Substitutions in a nanobody against a bacterial cupin protein

The target was a bacterial (S)-ureidoglycine aminohydrolase cupin domain-containing protein.

Target sequence: MAISVTSACPQSTINELGIRQWPIWTCEASTFPWTYAEQETCLLLEGEVTVKPEGGKPVRFGAGDLVVFPAGMSCIWEVHQAVRKHYRFG

Starting nanobody, numbered sequentially: QLQLVESGGGLVQAGGSLRLSCTASGSDRNLGWFRQGPGKEREFVAVIFWVTGSTYYVDSVKGRFTISRDNAKNTLYLQMNSLKSEDTAVYYCAAIETIGHRRLYYWGKGTRVTVSS

Backbone model:
């Protein structure tokens, strides 16, 4: 169970996946726990975040990154700069 | 159906200790403590994850605060040692549920902690 980060996600990938049609989520700078019941794929448009999975190393990502969070993962989200992202579960 | 009732708050001198308790029925959720200082937004303090029992603390309280739970009593605890004036806040017990992209918090009424110098 590992977080996957594609830094500076290529436009071709964004187009192929139809990411711009995915819903938007926003979050102000804060720290909170999170548990994923299902996988999330997201593309950050704005923000800077560290996610600290249970028993794993922290993962940092920001604007332009495509991130996949595995189903079943519990973690801490540390939002350093307000997030705006496209997301899809499943 | 979920009810969260905090207790144990009070006035304490800096350097002192205090133990907060929270009765939390419906124990299949992650449980945590948040706090709200004067003129500030509510902030995360600590969590204990339901499945693993793993704990996490914000840096400002690491080494001073300990979160624990007693599953038989449906009770969450926060042991607070080496208290500082900056720890003055209303402390809230929370049950935390994640549904899709939403965070659902179930809050208690809060218990006030005042740390005097």
């Amino acid at each position: 169970m590992a977080i996957s980060v594609t830094s500076a996600c290529p436009q071709s990938t964004i187009n192929e996946l139809g990411i711009r049609q995915w819903p938007i989520w926003t979050c102000e700078a804060s720290t909170f726990p999170w548990t994923y019941a299902e996988q999330e794929t997201c593309l950050l448009l704005e923000g800077e975040v560290t996610v600290k999975p249970e028993g794993g190393k922290p993962v940092r990502f920001g604007a332009g990154d495509l991130v996949v969070f595995p189903a079943g993962m519990s973690c801490i989200w540390e939002v350093h700069q307000a997030v705006r992202k496209h997301y899809r579960f499943g | 159906q979920l009810q969260l009732v905090e207790s144990g708050g009070g006035l304490v001198q800096a350097g002192g200790s205090l133990r907060l308790s929270c009765t939390a029925s419906g124990s299949d959720r992650n449980l945590g403590w948040f706090r709200q200082g004067p003129g500030k937004e509510r902030e995360f303090v600590a969590v204990i994850f339901w499945v693993t029992g793993s704990t996490y603390y914000v840096d400002s309280v690491k080494g001073r605060f300990t979160i624990s739970r007693d599953n038989a009593k449906n009770t969450l605890y926060l042991q607070m040692n080496s208290l500082k004036s900056e720890d003055t806040a209303v402390y809230y017990c929370a049950a935390i549920e994640t549904i899709g992209h939403r965070r659902l918090y179930y809050w208690g009424k809060g218990t006030r902690v005042t740390v005097s110098s």

All structures and effects on binding were predicted by computation, and none was measured.

1. N30H and T98Y were made in the starting binder, where N30 hydrogen-bonded to target T35, and T98 lay against target W34 and bonded to the T35 backbone. In predicted binding, the pair was a step backward. No reliable pose emerged. One or both rings may have been too bulky beside this target strand.

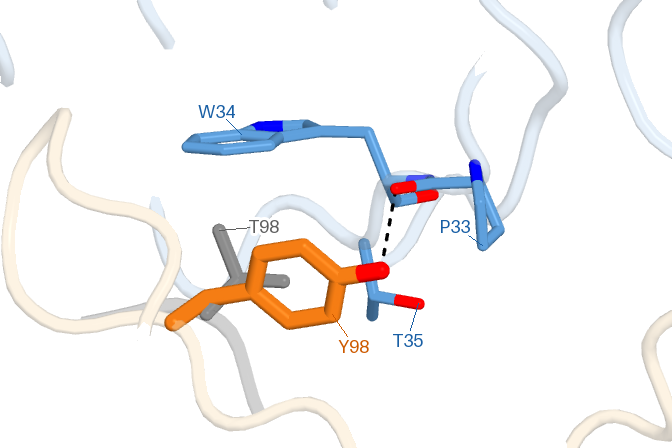
T98Y near target P33, W34 and T35, with the old side chain gray, the new one orange and target residues blue. Only one of the repeated predictions is pictured each time, with dashes for its possible hydrogen bonds; the text follows the consensus of the predictions, so the two can differ.

2. F49W replaced a ring resting on target P33, E54, S74 and C75, and T52S a threonine that touched and hydrogen-bonded to E54. There was reason to expect stronger binding, and this variant became the parent sequence. W49 also reached target I76, while S52 kept the hydrogen bond. The larger indole probably covered the patch more fully, though neither substitution was tested alone.

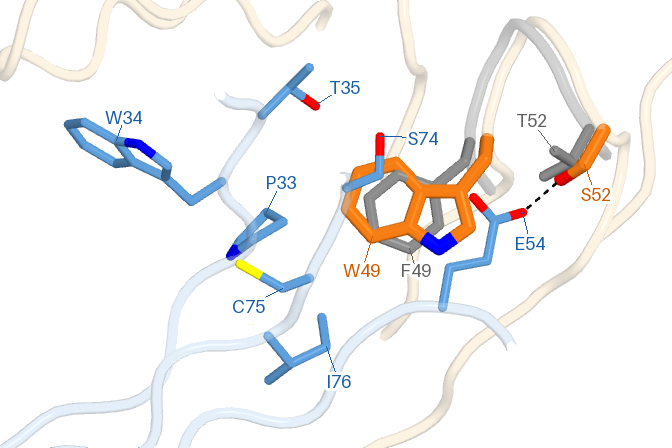
F49W and T52S with target P33, E54, S74, C75 and I76.

3. N30R and S54Q changed residues that hydrogen-bonded to target T35 and E54, respectively. The modelled interface bound far worse than that of the parent sequence. R30 kept its bond and pressed against T35, while Q54 touched E54 and bonded to the target G55 backbone instead. These contacts did not explain the loss.

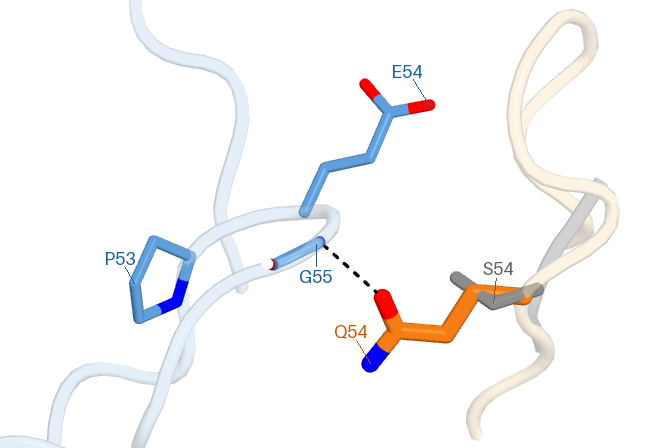
S54Q near target P53, E54 and G55, with the old binder laid onto the new pose.

4. W49F shrank the ring covering target P33, E54 and S74 to I76, and H101G removed a side chain lying against target W25, W34, Y87 and F89. The binder was expected to hold the target much as before, and the parent sequence was retained. F49 lost C75 and I76, while the G101 backbone hydrogen-bonded to W25. The histidine ring seemed dispensable, although opposing effects could have cancelled.

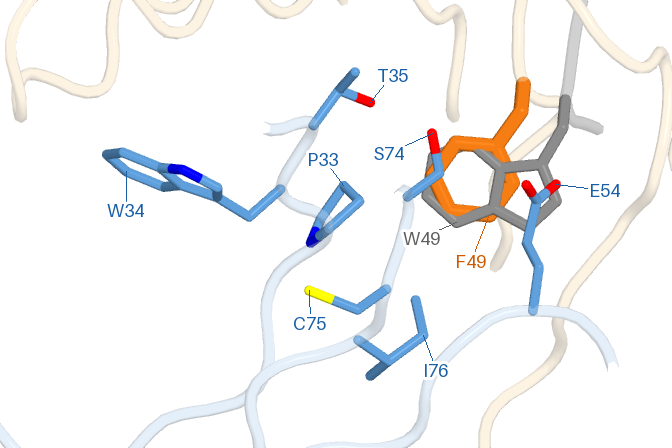
W49F with target P33, E54, S74, C75 and I76.

5. N30Y and S52Y put tyrosines in place of the hydrogen-bond partners of target T35 and E54. This variant was predicted to be a much weaker binder than the parent sequence. It could not be placed on the target with confidence. Crowding at either small polar site was a possible cause.

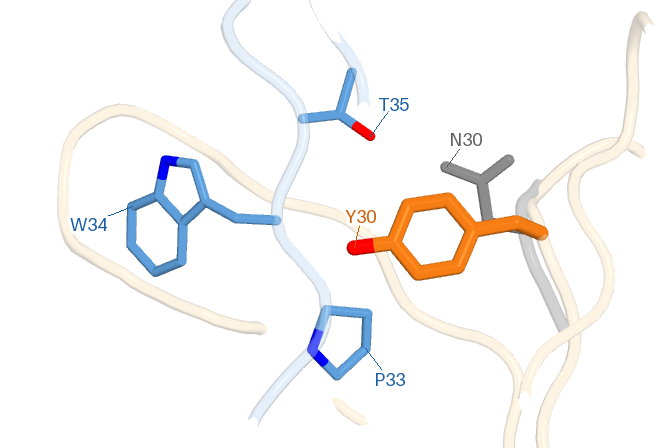
N30Y near target P33, W34 and T35.

6. S54G removed a hydroxyl bonded to target E54, and R102D reversed the charge of a residue that only grazed target W34. Computed binding improved, and both substitutions were carried forward. G54 and D102 made little contact, but binder H101 now leaned on target E40. Backbone freedom or the altered charge might have let the loops settle better.

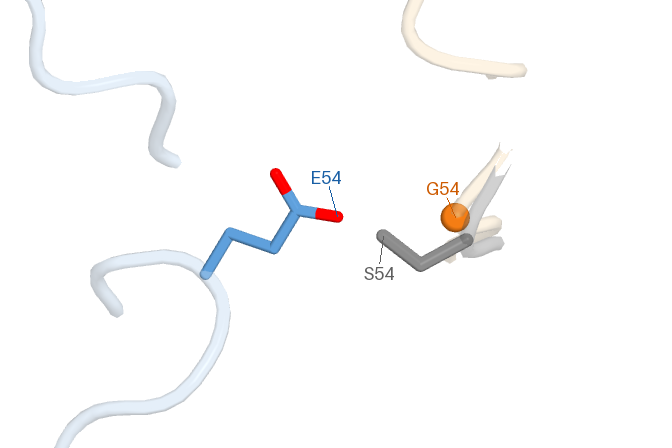
S54G beside target E54.

7. Y56R replaced a tyrosine that hydrogen-bonded to target K52 and E78 and rested on K52 and I76, while G100T changed a glycine skimming target W34 and F89. In terms of predicted binding, this was a large step back from the parent sequence. R56 kept only the I76 contact, and T100 hardly met W34. The lost bonds and a positive charge near target K52 were plausible causes, as was loop strain from replacing glycine.

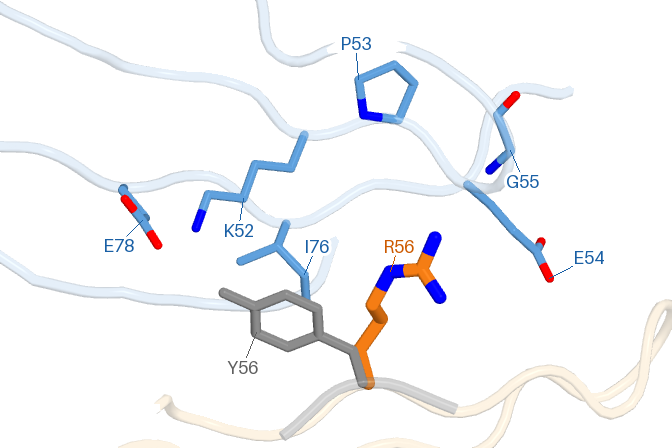
Y56R with target K52, I76 and E78.

8. N30D altered the hydrogen-bond partner of target T35, and V51K a residue with no lasting target contact. The prediction suggested neither stronger nor weaker binding, so the parent sequence stood. D30 kept the bond, probably because aspartate resembles asparagine in shape, and K51 found no steady partner.

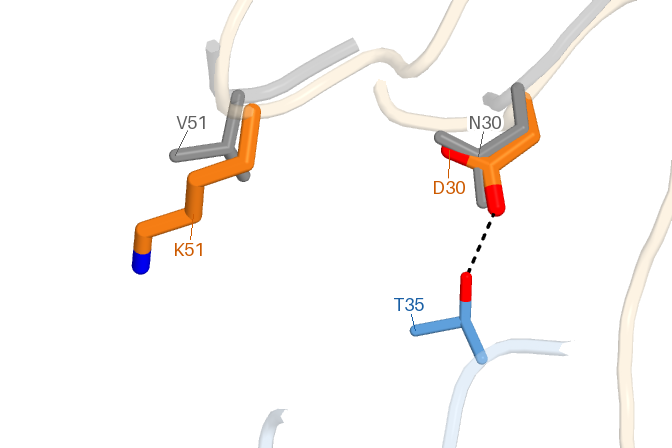
N30D and V51K with target T35.

9. S52Y replaced the serine bonded to target E54, and I96L an isoleucine touching target P33. For this variant, the modelled interface bound worse. Y52 lay against E54 without the hydrogen bond, L96 stayed on P33, and binder H101 no longer packed against target E40. New bonds from the binder's G54 backbone to E54 and from its Y105 to the P33 backbone apparently did not compensate.

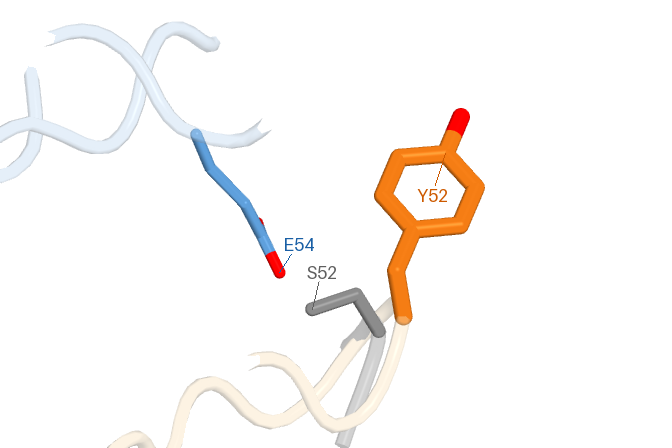
S52Y beside target E54.

10. S52K changed the same serine, and Y56I removed the ring engaging target K52, I76 and E78. With these, the binder was expected to bind far less avidly. The new lysine bonded to the target G72 backbone rather than E54, and I56 touched target E54 and S74 to I76 without hydrogen bonding. Binder D59 gained a salt bridge to target K52, but binder N30 lost its bond to target T35. Losing polar anchors may have shifted the whole binder.

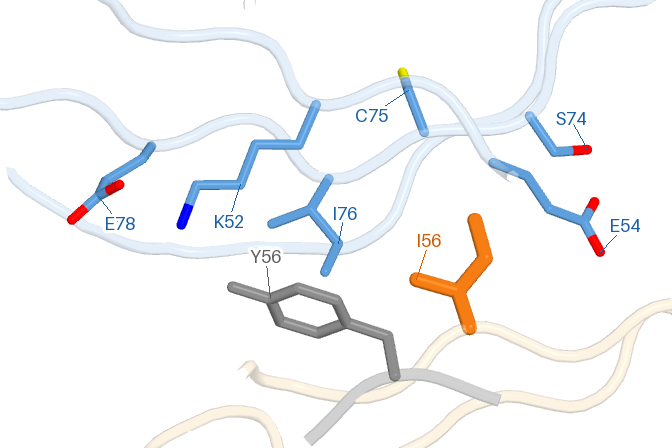
Y56I with target K52, E54, S74, C75, I76 and E78.

11. W49V removed the indole covering target P33, E54 and S74 to I76. H101T replaced a histidine touching target W25, Y87 and F89 and bonded to E40 and K85. The variant was computed to be a far weaker binder than the parent sequence. No dependable pose was found. Since losing the histidine had been tolerated in variant 4, valine's small surface was the likelier cause, though threonine could also have contributed.

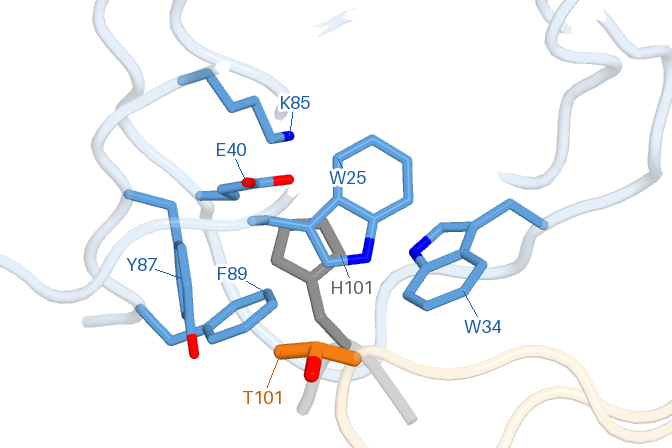
H101T with target W25, E40, K85, Y87 and F89.

12. W49R replaced the same indole, and Y105M a tyrosine that only brushed target F32 and P33. Predicted binding deteriorated sharply. The binder's placement was too uncertain to assign contacts. A charged side chain probably suited the largely nonpolar patch of target P33, C75 and I76 poorly, but its effect was not isolated.

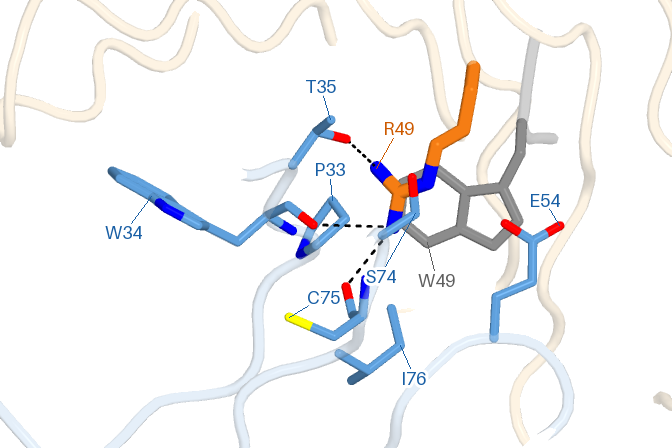
W49R with target P33, E54, S74, C75 and I76.

13. N30R lengthened the residue bonded to target T35, and G54S restored serine where glycine scarcely met target E54. In modelled binding, this was a major step backward. R30 still bonded to T35 and S54 touched E54, but binder V47 left target P33 and binder Y56 lost its bond to target K52. Arginine, shared with variant 3, was the likelier source of disruption, since earlier parent sequences had accommodated S54.

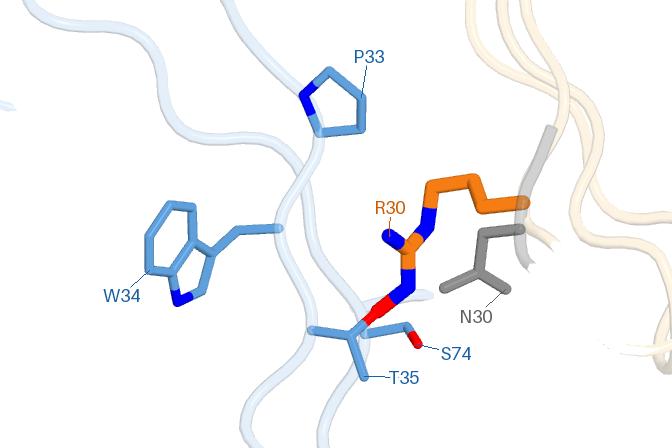
N30R near target P33, W34, T35 and S74.

14. T98N changed the residue resting on target W34 and bonded to the T35 backbone. H101G removed the ring contacting target W25, E40, K85, Y87 and F89. There was reason to expect stronger binding, and the variant became the parent sequence. N98 preserved both of threonine's contacts, and the G101 backbone bonded to W25. Fewer contacts did not readily explain a gain, though the loop may have fitted with less strain.

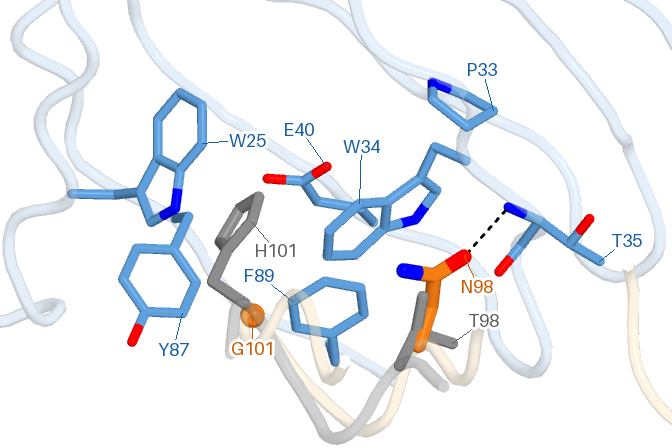
H101G and T98N with target W25, W34, T35, E40, Y87 and F89.

15. G101N added a side chain where the backbone bonded to target W25, and Y105D replaced the tyrosine at the edge of target F32 and P33. This interface was predicted to bind worse than that of the parent sequence. N101 kept the bond, added another to target E40 and touched W25, Y87 and F89, while D105 had no stable contact. Binder N30 lost target T35 and binder W49 lost target I76, suggesting that local gains had a cost elsewhere.

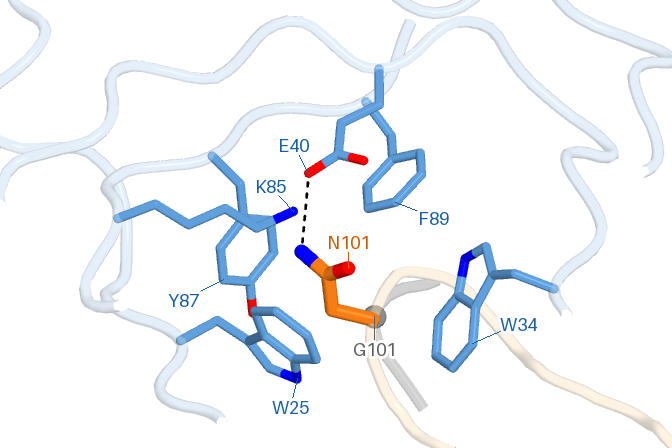
G101N with target W25, E40, Y87 and F89.

16. N30D changed the partner of target T35, and D102S a residue in faint contact with target W34. With this pair, the binder was expected to bind less avidly. Both contacts persisted, leaving the loss unexplained. N30D had appeared harmless in variant 8, so suspicion fell on D102S, although the background differed.

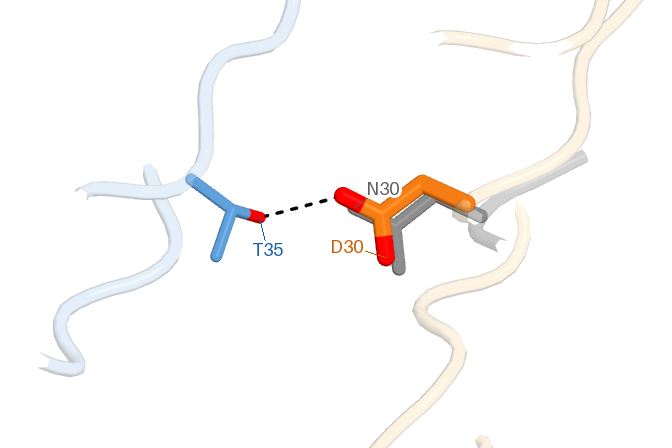
N30D beside target T35.

Variant 14 was the best design overall, carrying F49W, T52S, S54G, T98N, H101G and R102D. Its interface was modelled with confidence, and its predicted binding was far better than that of the starting nanobody.

Final sequence: QLQLVESGGGLVQAGGSLRLSCTASGSDRNLGWFRQGPGKEREFVAVIWWVSGGTYYVDSVKGRFTISRDNAKNTLYLQMNSLKSEDTAVYYCAAIENIGGDRLYYWGKGTRVTVSS

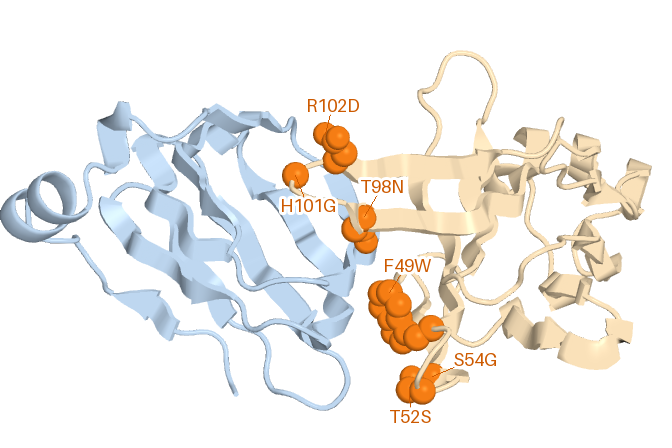
The final complex, with the target pale blue, the binder pale orange and side chains that differ from the start as orange spheres.

The predictions favored a nonpolar core in which binder F44, V47 and W49 covered target P33 and nearby I76, with an aromatic ring at position 49. Around it, they favored compact hydrogen-bonding residues: N30 and N98 for target T35, and S52 for target E54. Binder Y56 supplied a ring and hydroxyl for target K52, I76 and E78, and binder R103 lay against target F32 and W34. Glycines at binder positions 54 and 101 and aspartate at 102 accompanied predicted gains despite making few contacts.

The predictions disfavored variants with bulky residues at binder positions 30 or 52, valine or arginine at 49, or a replacement for Y56 or Y105. Extra contacts alone were a poor guide. Because substitutions always came in pairs, each single-position preference remained an inference.